# A nanobody against the iron transporter FeoA

The binder covered a stretch of β-sheet, with its flanking helices and loops, on the iron transporter FeoA from Synergistota.

Target sequence: MNLVEMKSGDRAVIKMLPEGEAAQRLEALGLRSGKEIEKISCMPFGGPVTVMLEGRHFAVSHSIAEHIEIEKADSL

Starting nanobody: EVQLVESGGGLVQPGGSLRLSCAASGFTYSYPVDSWVRQAPGKGLEWVAVIDSNTGFIDYVDSVKGRFTISRDNAKKSLYLQMNSLRAEDTAVYYCARLEIERRGGRSTYSYVRGQGTLVTVSS

Folding the sequences together gives this model.
């Protein structure tokens, strides 16, 4: 499933990010495969998705978020 | 409580430029996530650009990449959208929007605020 499909408050582990310059910048800021995140919010109308990672929030554009593969952590 | 007010809209010819401003008032210590969204006549809202003040991350909808630039001036509490090479399809009411995020006691809380909008008309 992808990051857009998560509900607010869900936790998940990032499995894969898409290719592209914006995704590479997010990886450099620490949003990488293997990291556990909590979904904070999704702005409507194709707006950015905001997640919490290690006490910091990250805004991710919708076009990137829909290609970030995650695995929900509800059984962890 | 933060309030957002947009300005800078107007009538411009195709290929022209405009700079939109969004003034924020109110008190905040957090680093907000700011966006521009727009609504074309008879259409739904469309997200245009985002800036994450915490990380410096910036992104745009594909149709405006290379033409629009989002920026912030934290000292003036202002968000900007520089719009170049304007096209008829950019005609819309433009809103600034802010997600403020606070973390208290290990719990994140947030609030979403949107302004009333400024009209941009691109017409030959």
């Amino acid at each position: 499933m992808n990051l857009v499909e998560m509900k607010s408050g869900d936790r998940a582990v990032i499995k894969m990010l898409p290719e592209g310059e914006a995704a590479q910048r997010l990886e450099a800021l620490g949003l990488r495969s293997g990291k556990e995140i909590e979904k904070i919010s999704c702005m409507p109308f194709g707006g950015p998705v905001t997640v919490m990672l290690e006490g910091r929030h990250f805004a991710v554009s919708h076009s990137i978020a829909e290609h970030i593969e995650i695995e929900k952590a509800d059984s962890l | 409580e933060v309030q957002l007010v947009e300005s800078g809209g107007g009538l411009v010819q195709p290929g022209g430029s405009l700079r939109l401003s969004c003034a924020a008032s109110g008190f905040t210590y957090s680093y907000p996530v700011d966006s521009w969204v727009r609504q074309a006549p008879g259409k739904g809202l469309e997200w245009v650009a985002v800036i994450d003040s915490n990380t410096g991350f910036i992104d745009y909808v594909d149709s405006v990449k290379g033409r629009f630039t989002i920026s912030r001036d934290n000292a003036k509490k202002s968000l900007y959208l520089q719009m170049n090479s304007l096209r008829a399809e950019d005609t819309a009411v433009y809103y600034c929007a802010r997600l403020e995020i606070e973390r208290r006691g290990g719990r994140s809380t947030y609030s979403y605020v949107r302004g009333q909008g400024t009209l941009v008309t691109v017409s030959s």

All structures and binding effects here were predicted, and experiments might show otherwise. Numbering runs sequentially along each chain, without an antibody scheme. Each variant was built on and compared with the current lead, initially the starting nanobody, and only improvements were carried forward.

## CDR2 and its neighbors along the sheet

Our calculations indicated that D52T/T55W/I101L was roughly neutral toward complex formation. Binder Thr52 packed against target Phe58 and Ala59 but lacked the aspartate's hydrogen bonds, while Trp55 and Leu101 only grazed the target. New packing elsewhere may have offset these losses.

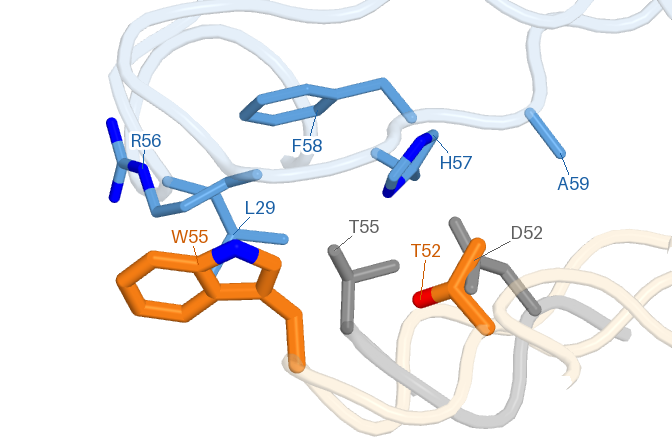
D52T and T55W near target Leu29, His57, Phe58 and Ala59, with old side chains gray, new ones orange and target residues blue. Only one of the repeated predictions is pictured each time, with dashes for its possible hydrogen bonds; the description keeps to bonds found in a majority of the models.

Per the model, D59T probably lowered affinity. Binder Asp59 had hydrogen-bonded to target Ser61, a bond that a neutral, branched threonine might struggle to keep. The variant could not be placed reliably, so its contacts were unknown.

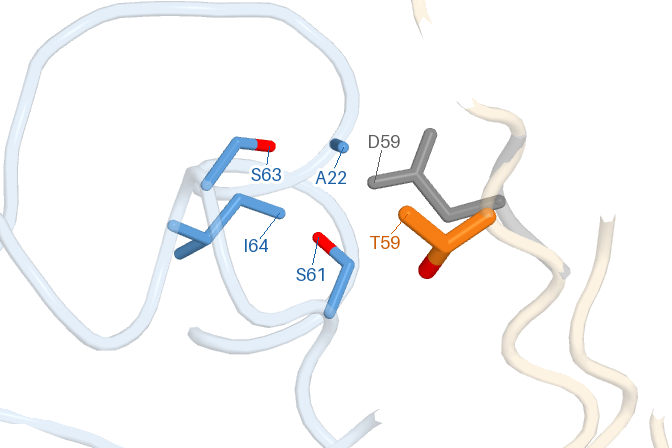
D59T overlaid on the earlier design's pose, near target Ser61, Ser63 and Ile64.

Carrying P32T, the binder was predicted to attach more firmly, and this variant became the current lead. Neither residue at this CDR1 position touched the target steadily, and binder Tyr31 and Asp52 lost hydrogen bonds to target His57. The contacts did not explain the gain.

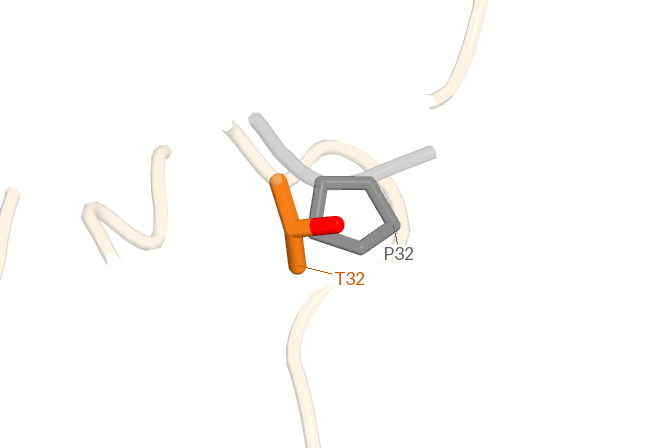
P32T, with no target residue close enough to draw.

Our calculations indicated that V50I/N54E/S108H strongly favored complex formation, making it the current lead. Binder Ile50 kept valine's contact with target Pro48 and also reached Ser61. In CDR3, His108 added target Met52 to the Ile40 contact that serine had made, while binder Glu54 brushed target Arg56 and His57. Larger side chains may have filled spare room, though no mutation could be credited alone.

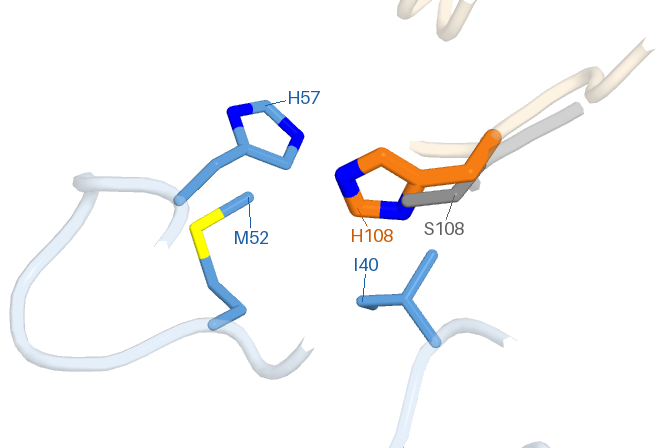
S108H beside target Ile40, Met52 and His57.

## The helix beside CDR2

Per the model, F57Y/Y110F probably lowered affinity. Binder Phe57 had lain against target Ala22, Arg25, Leu26 and Leu29. Tyrosine hydrogen-bonded to target Ser61 and left Arg25 and Leu29, and the backbone of binder Ile58 lost its bond to target Arg25. Binder Phe110 rested on target Ser41.

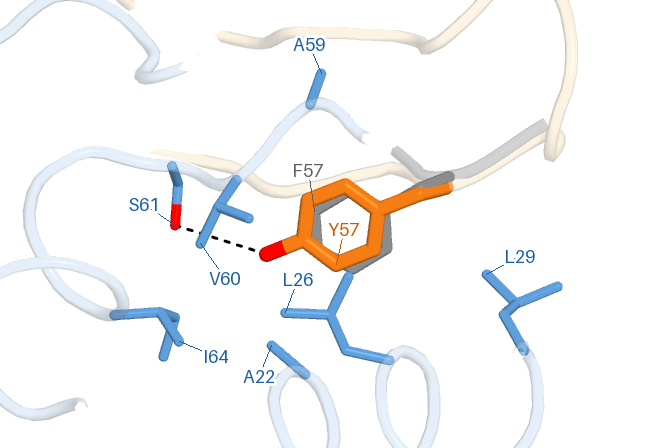
F57Y among target Ala22, Leu26, Leu29 and Ser61.

With F57Y/Y110K/Y112D, the binder was expected to hold less firmly. Its Tyr57 made the same exchange, and the Ile58 backbone bond vanished again. Binder Lys110 bonded to the backbone of target Ile40, and binder Asp112 still touched target Met43. The repeated pattern suggested that the added hydroxyl drew CDR2 away from part of the helix.

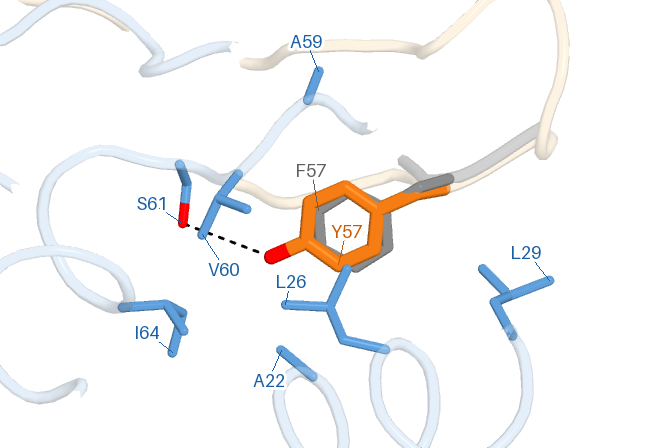
F57Y near target Leu26, Ala59, Val60 and Ser61.

## The central strand

Our calculations indicated that V33M strongly disfavored complex formation. Binder Val33 had sat against target Ala59, and no dependable pose emerged with methionine. The longer chain may not have fit so close to the sheet.

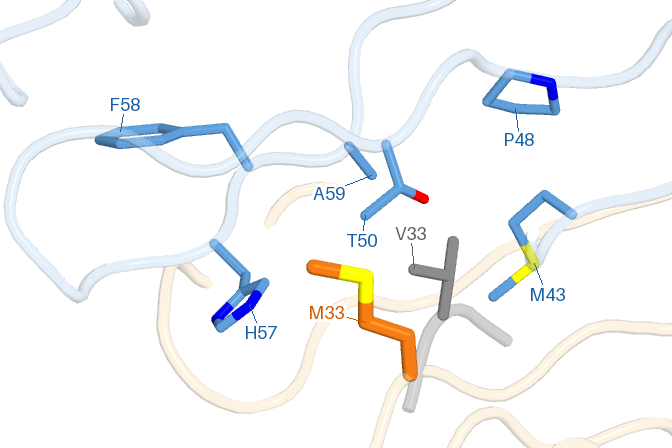
V33M near target Pro48, Thr50 and Ala59.

Per the model, D52N probably cut affinity sharply. Binder Asp52 had packed against target Ala59 and bonded to its backbone, whereas asparagine bonded to the backbone of target His57. An amide can donate a hydrogen bond where a carboxylate only accepts, which may have redirected the loop despite the similar size.

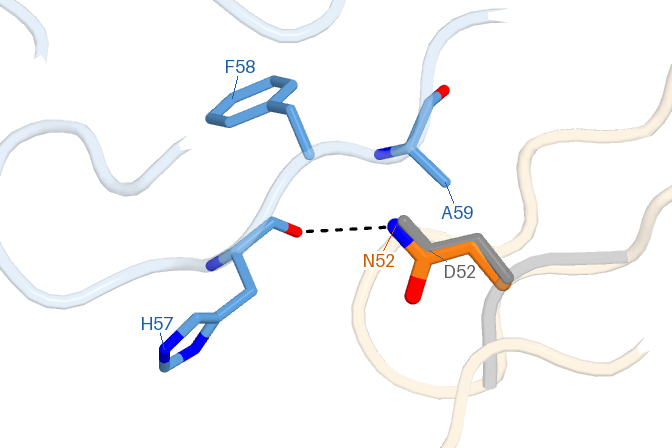
D52N beside target His57, Phe58 and Ala59.

Carrying Y31W, the binder was predicted to attach less firmly. Its Tyr31 had spanned target Thr50 and His57, but tryptophan kept only His57. The bulkier ring apparently sat less well across the strands.

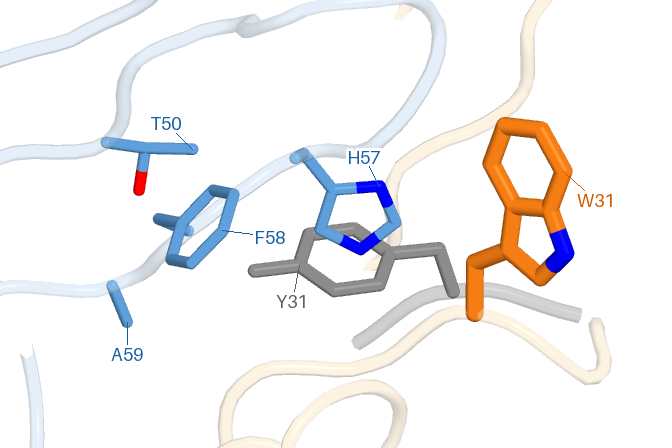
Y31W beside target Thr50 and His57.

## CDR3 and the edge of the sheet

Our calculations indicated that I101Y/H108F strongly disfavored complex formation. Binder Tyr101 gained a hydrogen bond to target His57 but gave up isoleucine's packing on target Ile40 and Thr50. Binder Phe108 retained histidine's contacts and added target Glu38. Lost aliphatic packing was a plausible cause, although the mutations were not separated.

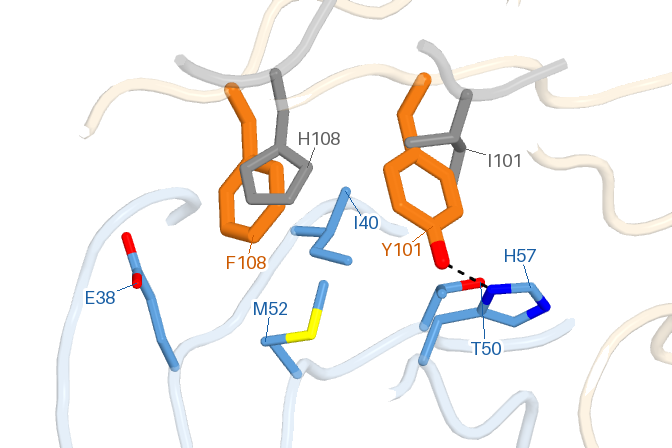
I101Y and H108F near target Glu38, Ile40, Thr50, Met52 and His57.

Per the model, R103T/Y110S probably boosted affinity, and it became the current lead. Binder Arg103 had lacked a steady partner, whereas threonine packed against target Met52 and hydrogen-bonded to His57. Binder position 110 remained peripheral, and His108 traded its contact with target Met52 for a bond to target Glu38. The new polar pairings may have supplied the gain.

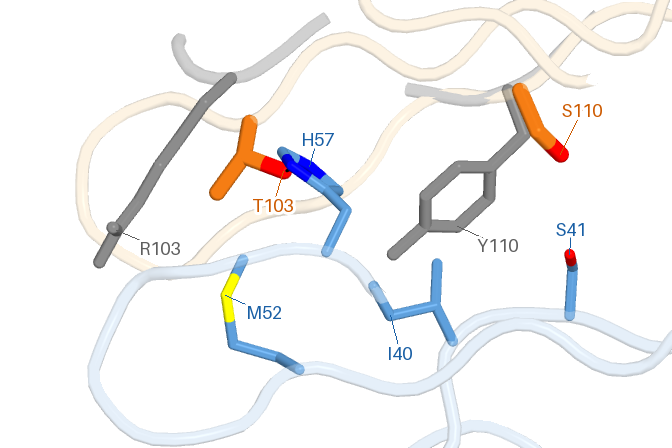
R103T and Y110S near target Ile40, Ser41, Met52 and His57.

With F57Y/T103R/Y112F, the binder was expected to hold far less firmly. Restoring its Arg103 removed threonine's bond to target His57, and binder His108 lost its bond to target Glu38. Binder Tyr57 again exchanged target Arg25 for Ser61, while binder Phe112 stayed on target Met43. Losses in both loops probably added up.

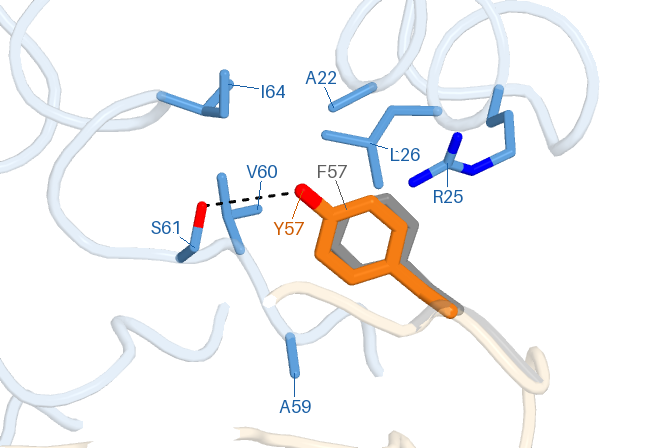
F57Y among target Ala22, Arg25, Leu26 and Ser61.

## Across the helix and sheet

Our calculations indicated that T55I/S110D strongly disfavored complex formation. Binder Ile55 touched target Leu29 and Phe58 as threonine had, and binder Asp110 gained a bond to target Ser41. However, binder Asp52 came away from target Ala59, and binder Thr103 from target Met52, suggesting an indirect cost.

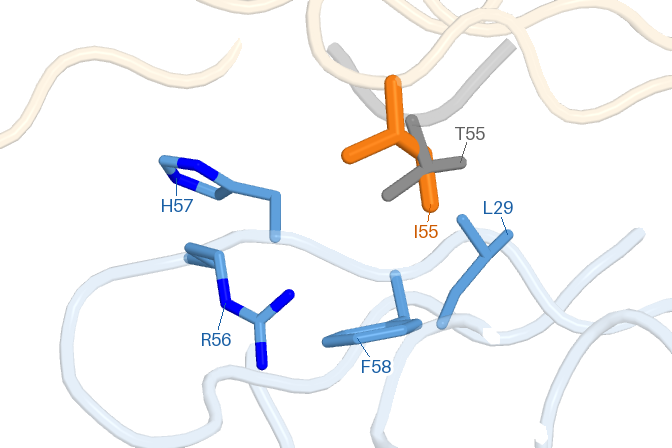
T55I beside target Leu29 and Phe58.

Per the model, Y31Q/E54F/I58W probably lowered affinity. Binder Gln31 lacked tyrosine's packing on target Thr50 and its bond to the Ala59 backbone. Binder Glu54 hydrogen-bonded to target His57 in the current lead, which a phenyl ring could not reproduce. Added packing of binder Trp58 against target Arg25 apparently did not compensate.

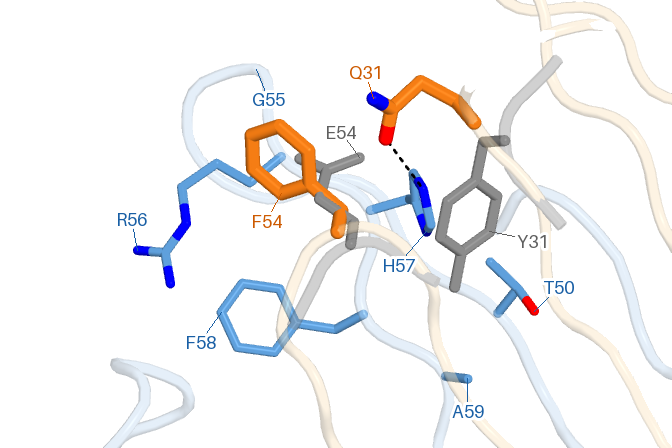
E54F and Y31Q near target Thr50, Arg56, His57 and Ala59.

Carrying T55F, the binder was predicted to attach less firmly. The ring kept target Leu29 and Phe58 and reached Arg56, yet binder Asp52 again lost target Ala59, and binder Thr103 lost target Met52. Extra bulk here seemed to unseat other contacts.

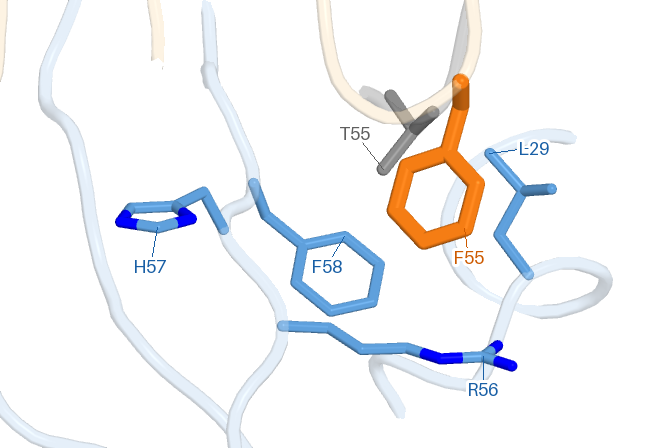
T55F beside target Leu29, Arg56 and Phe58.

Our calculations indicated that D59T, now made in the current lead, strongly disfavored complex formation. Threonine still touched target Ser61 but made no hydrogen bond to it. Bonds from binder Ile58 to target Arg25 and from binder Thr103 to target His57 also disappeared, suggesting that the aspartate helped position the wider interface.

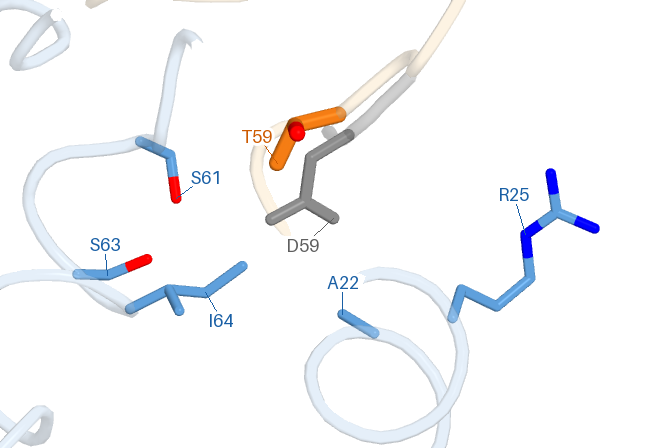
D59T near target Arg25, Ser61 and Ser63.

Per the model, Y31S/H108K probably reduced affinity greatly. Binder Ser31 only skimmed target His57, losing tyrosine's reach to target Thr50 and Ala59. Binder Lys108 lay against target Met52 and gave up Ile40 and Glu38, despite a charge that might have suited the glutamate. Binder Thr103 also lost its contacts.

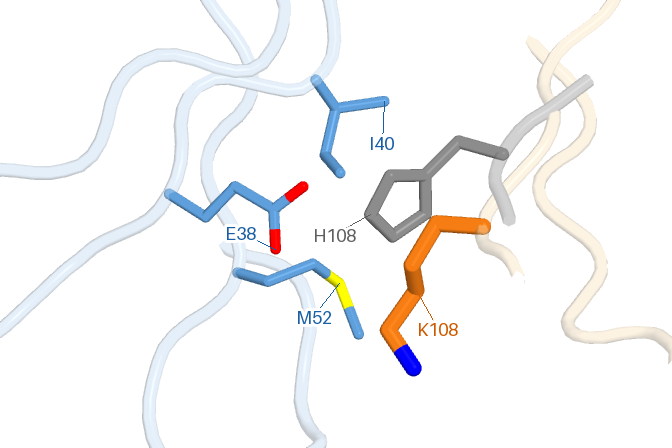
H108K near target Glu38, Ile40 and Met52.

With T55I alone, the binder was expected to hold far less firmly. Packing on target Leu29 and Phe58 persisted, but binder Asp52 once more parted from target Ala59. The isoleucine was thus enough for a large predicted loss without S110D, perhaps through its added bulk or missing hydroxyl.

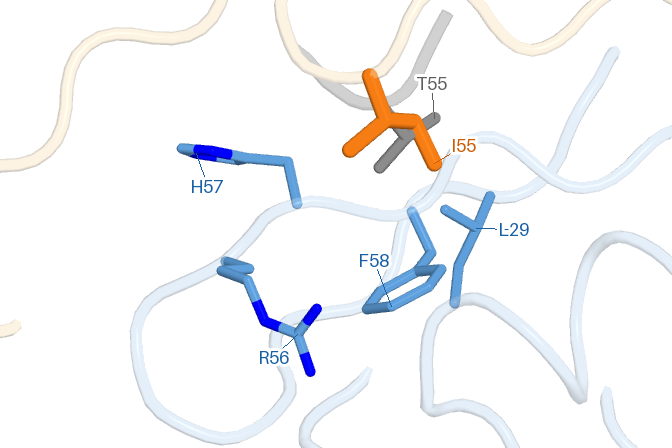
T55I near target Leu29, Arg56, His57 and Phe58.

## The whole interface

The best design carried P32T/V50I/N54E/R103T/S108H/Y110S. It was predicted to bind far better than the starting nanobody, with a confidently modelled interface.

Final sequence: EVQLVESGGGLVQPGGSLRLSCAASGFTYSYTVDSWVRQAPGKGLEWVAIIDSETGFIDYVDSVKGRFTISRDNAKKSLYLQMNSLRAEDTAVYYCARLEIETRGGRHTSSYVRGQGTLVTVSS

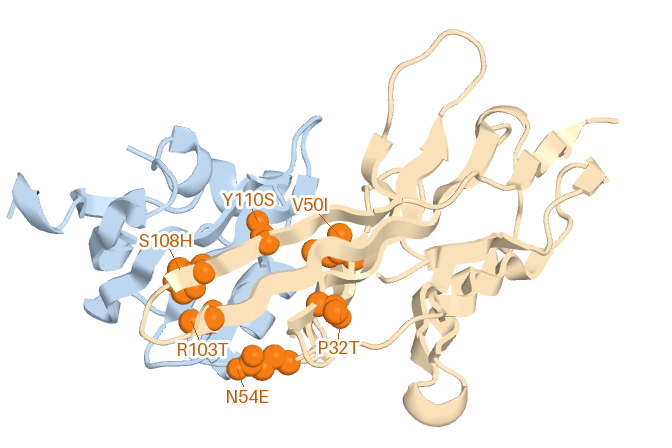
The final complex, with the target pale blue, the binder pale orange and side chains that differ from the start as orange spheres.

The predictions favored well-placed hydrogen bonds along the target stretch from His57 to Ser61, supplied by binder Tyr31, Asp52, Glu54, Asp59 and Thr103. Both aspartates resisted even modest substitutions. Around them, the preferred binder kept compact Val33 and Thr55, aliphatic Ile50 and Ile101, Phe57 against the helix, and His108 beside target Glu38. Binder Thr32 helped without steady contact. Framework Leu45 and Trp47 covered the target loop around Phe45 but were never varied.

The predictions argued against larger side chains at binder positions 31, 33 and 55 and, from combined mutations only, against tyrosine at 57. A new contact was generally a poor trade when it cost the bond from binder Asp52 to target Ala59, or from the binder Ile58 backbone to target Arg25.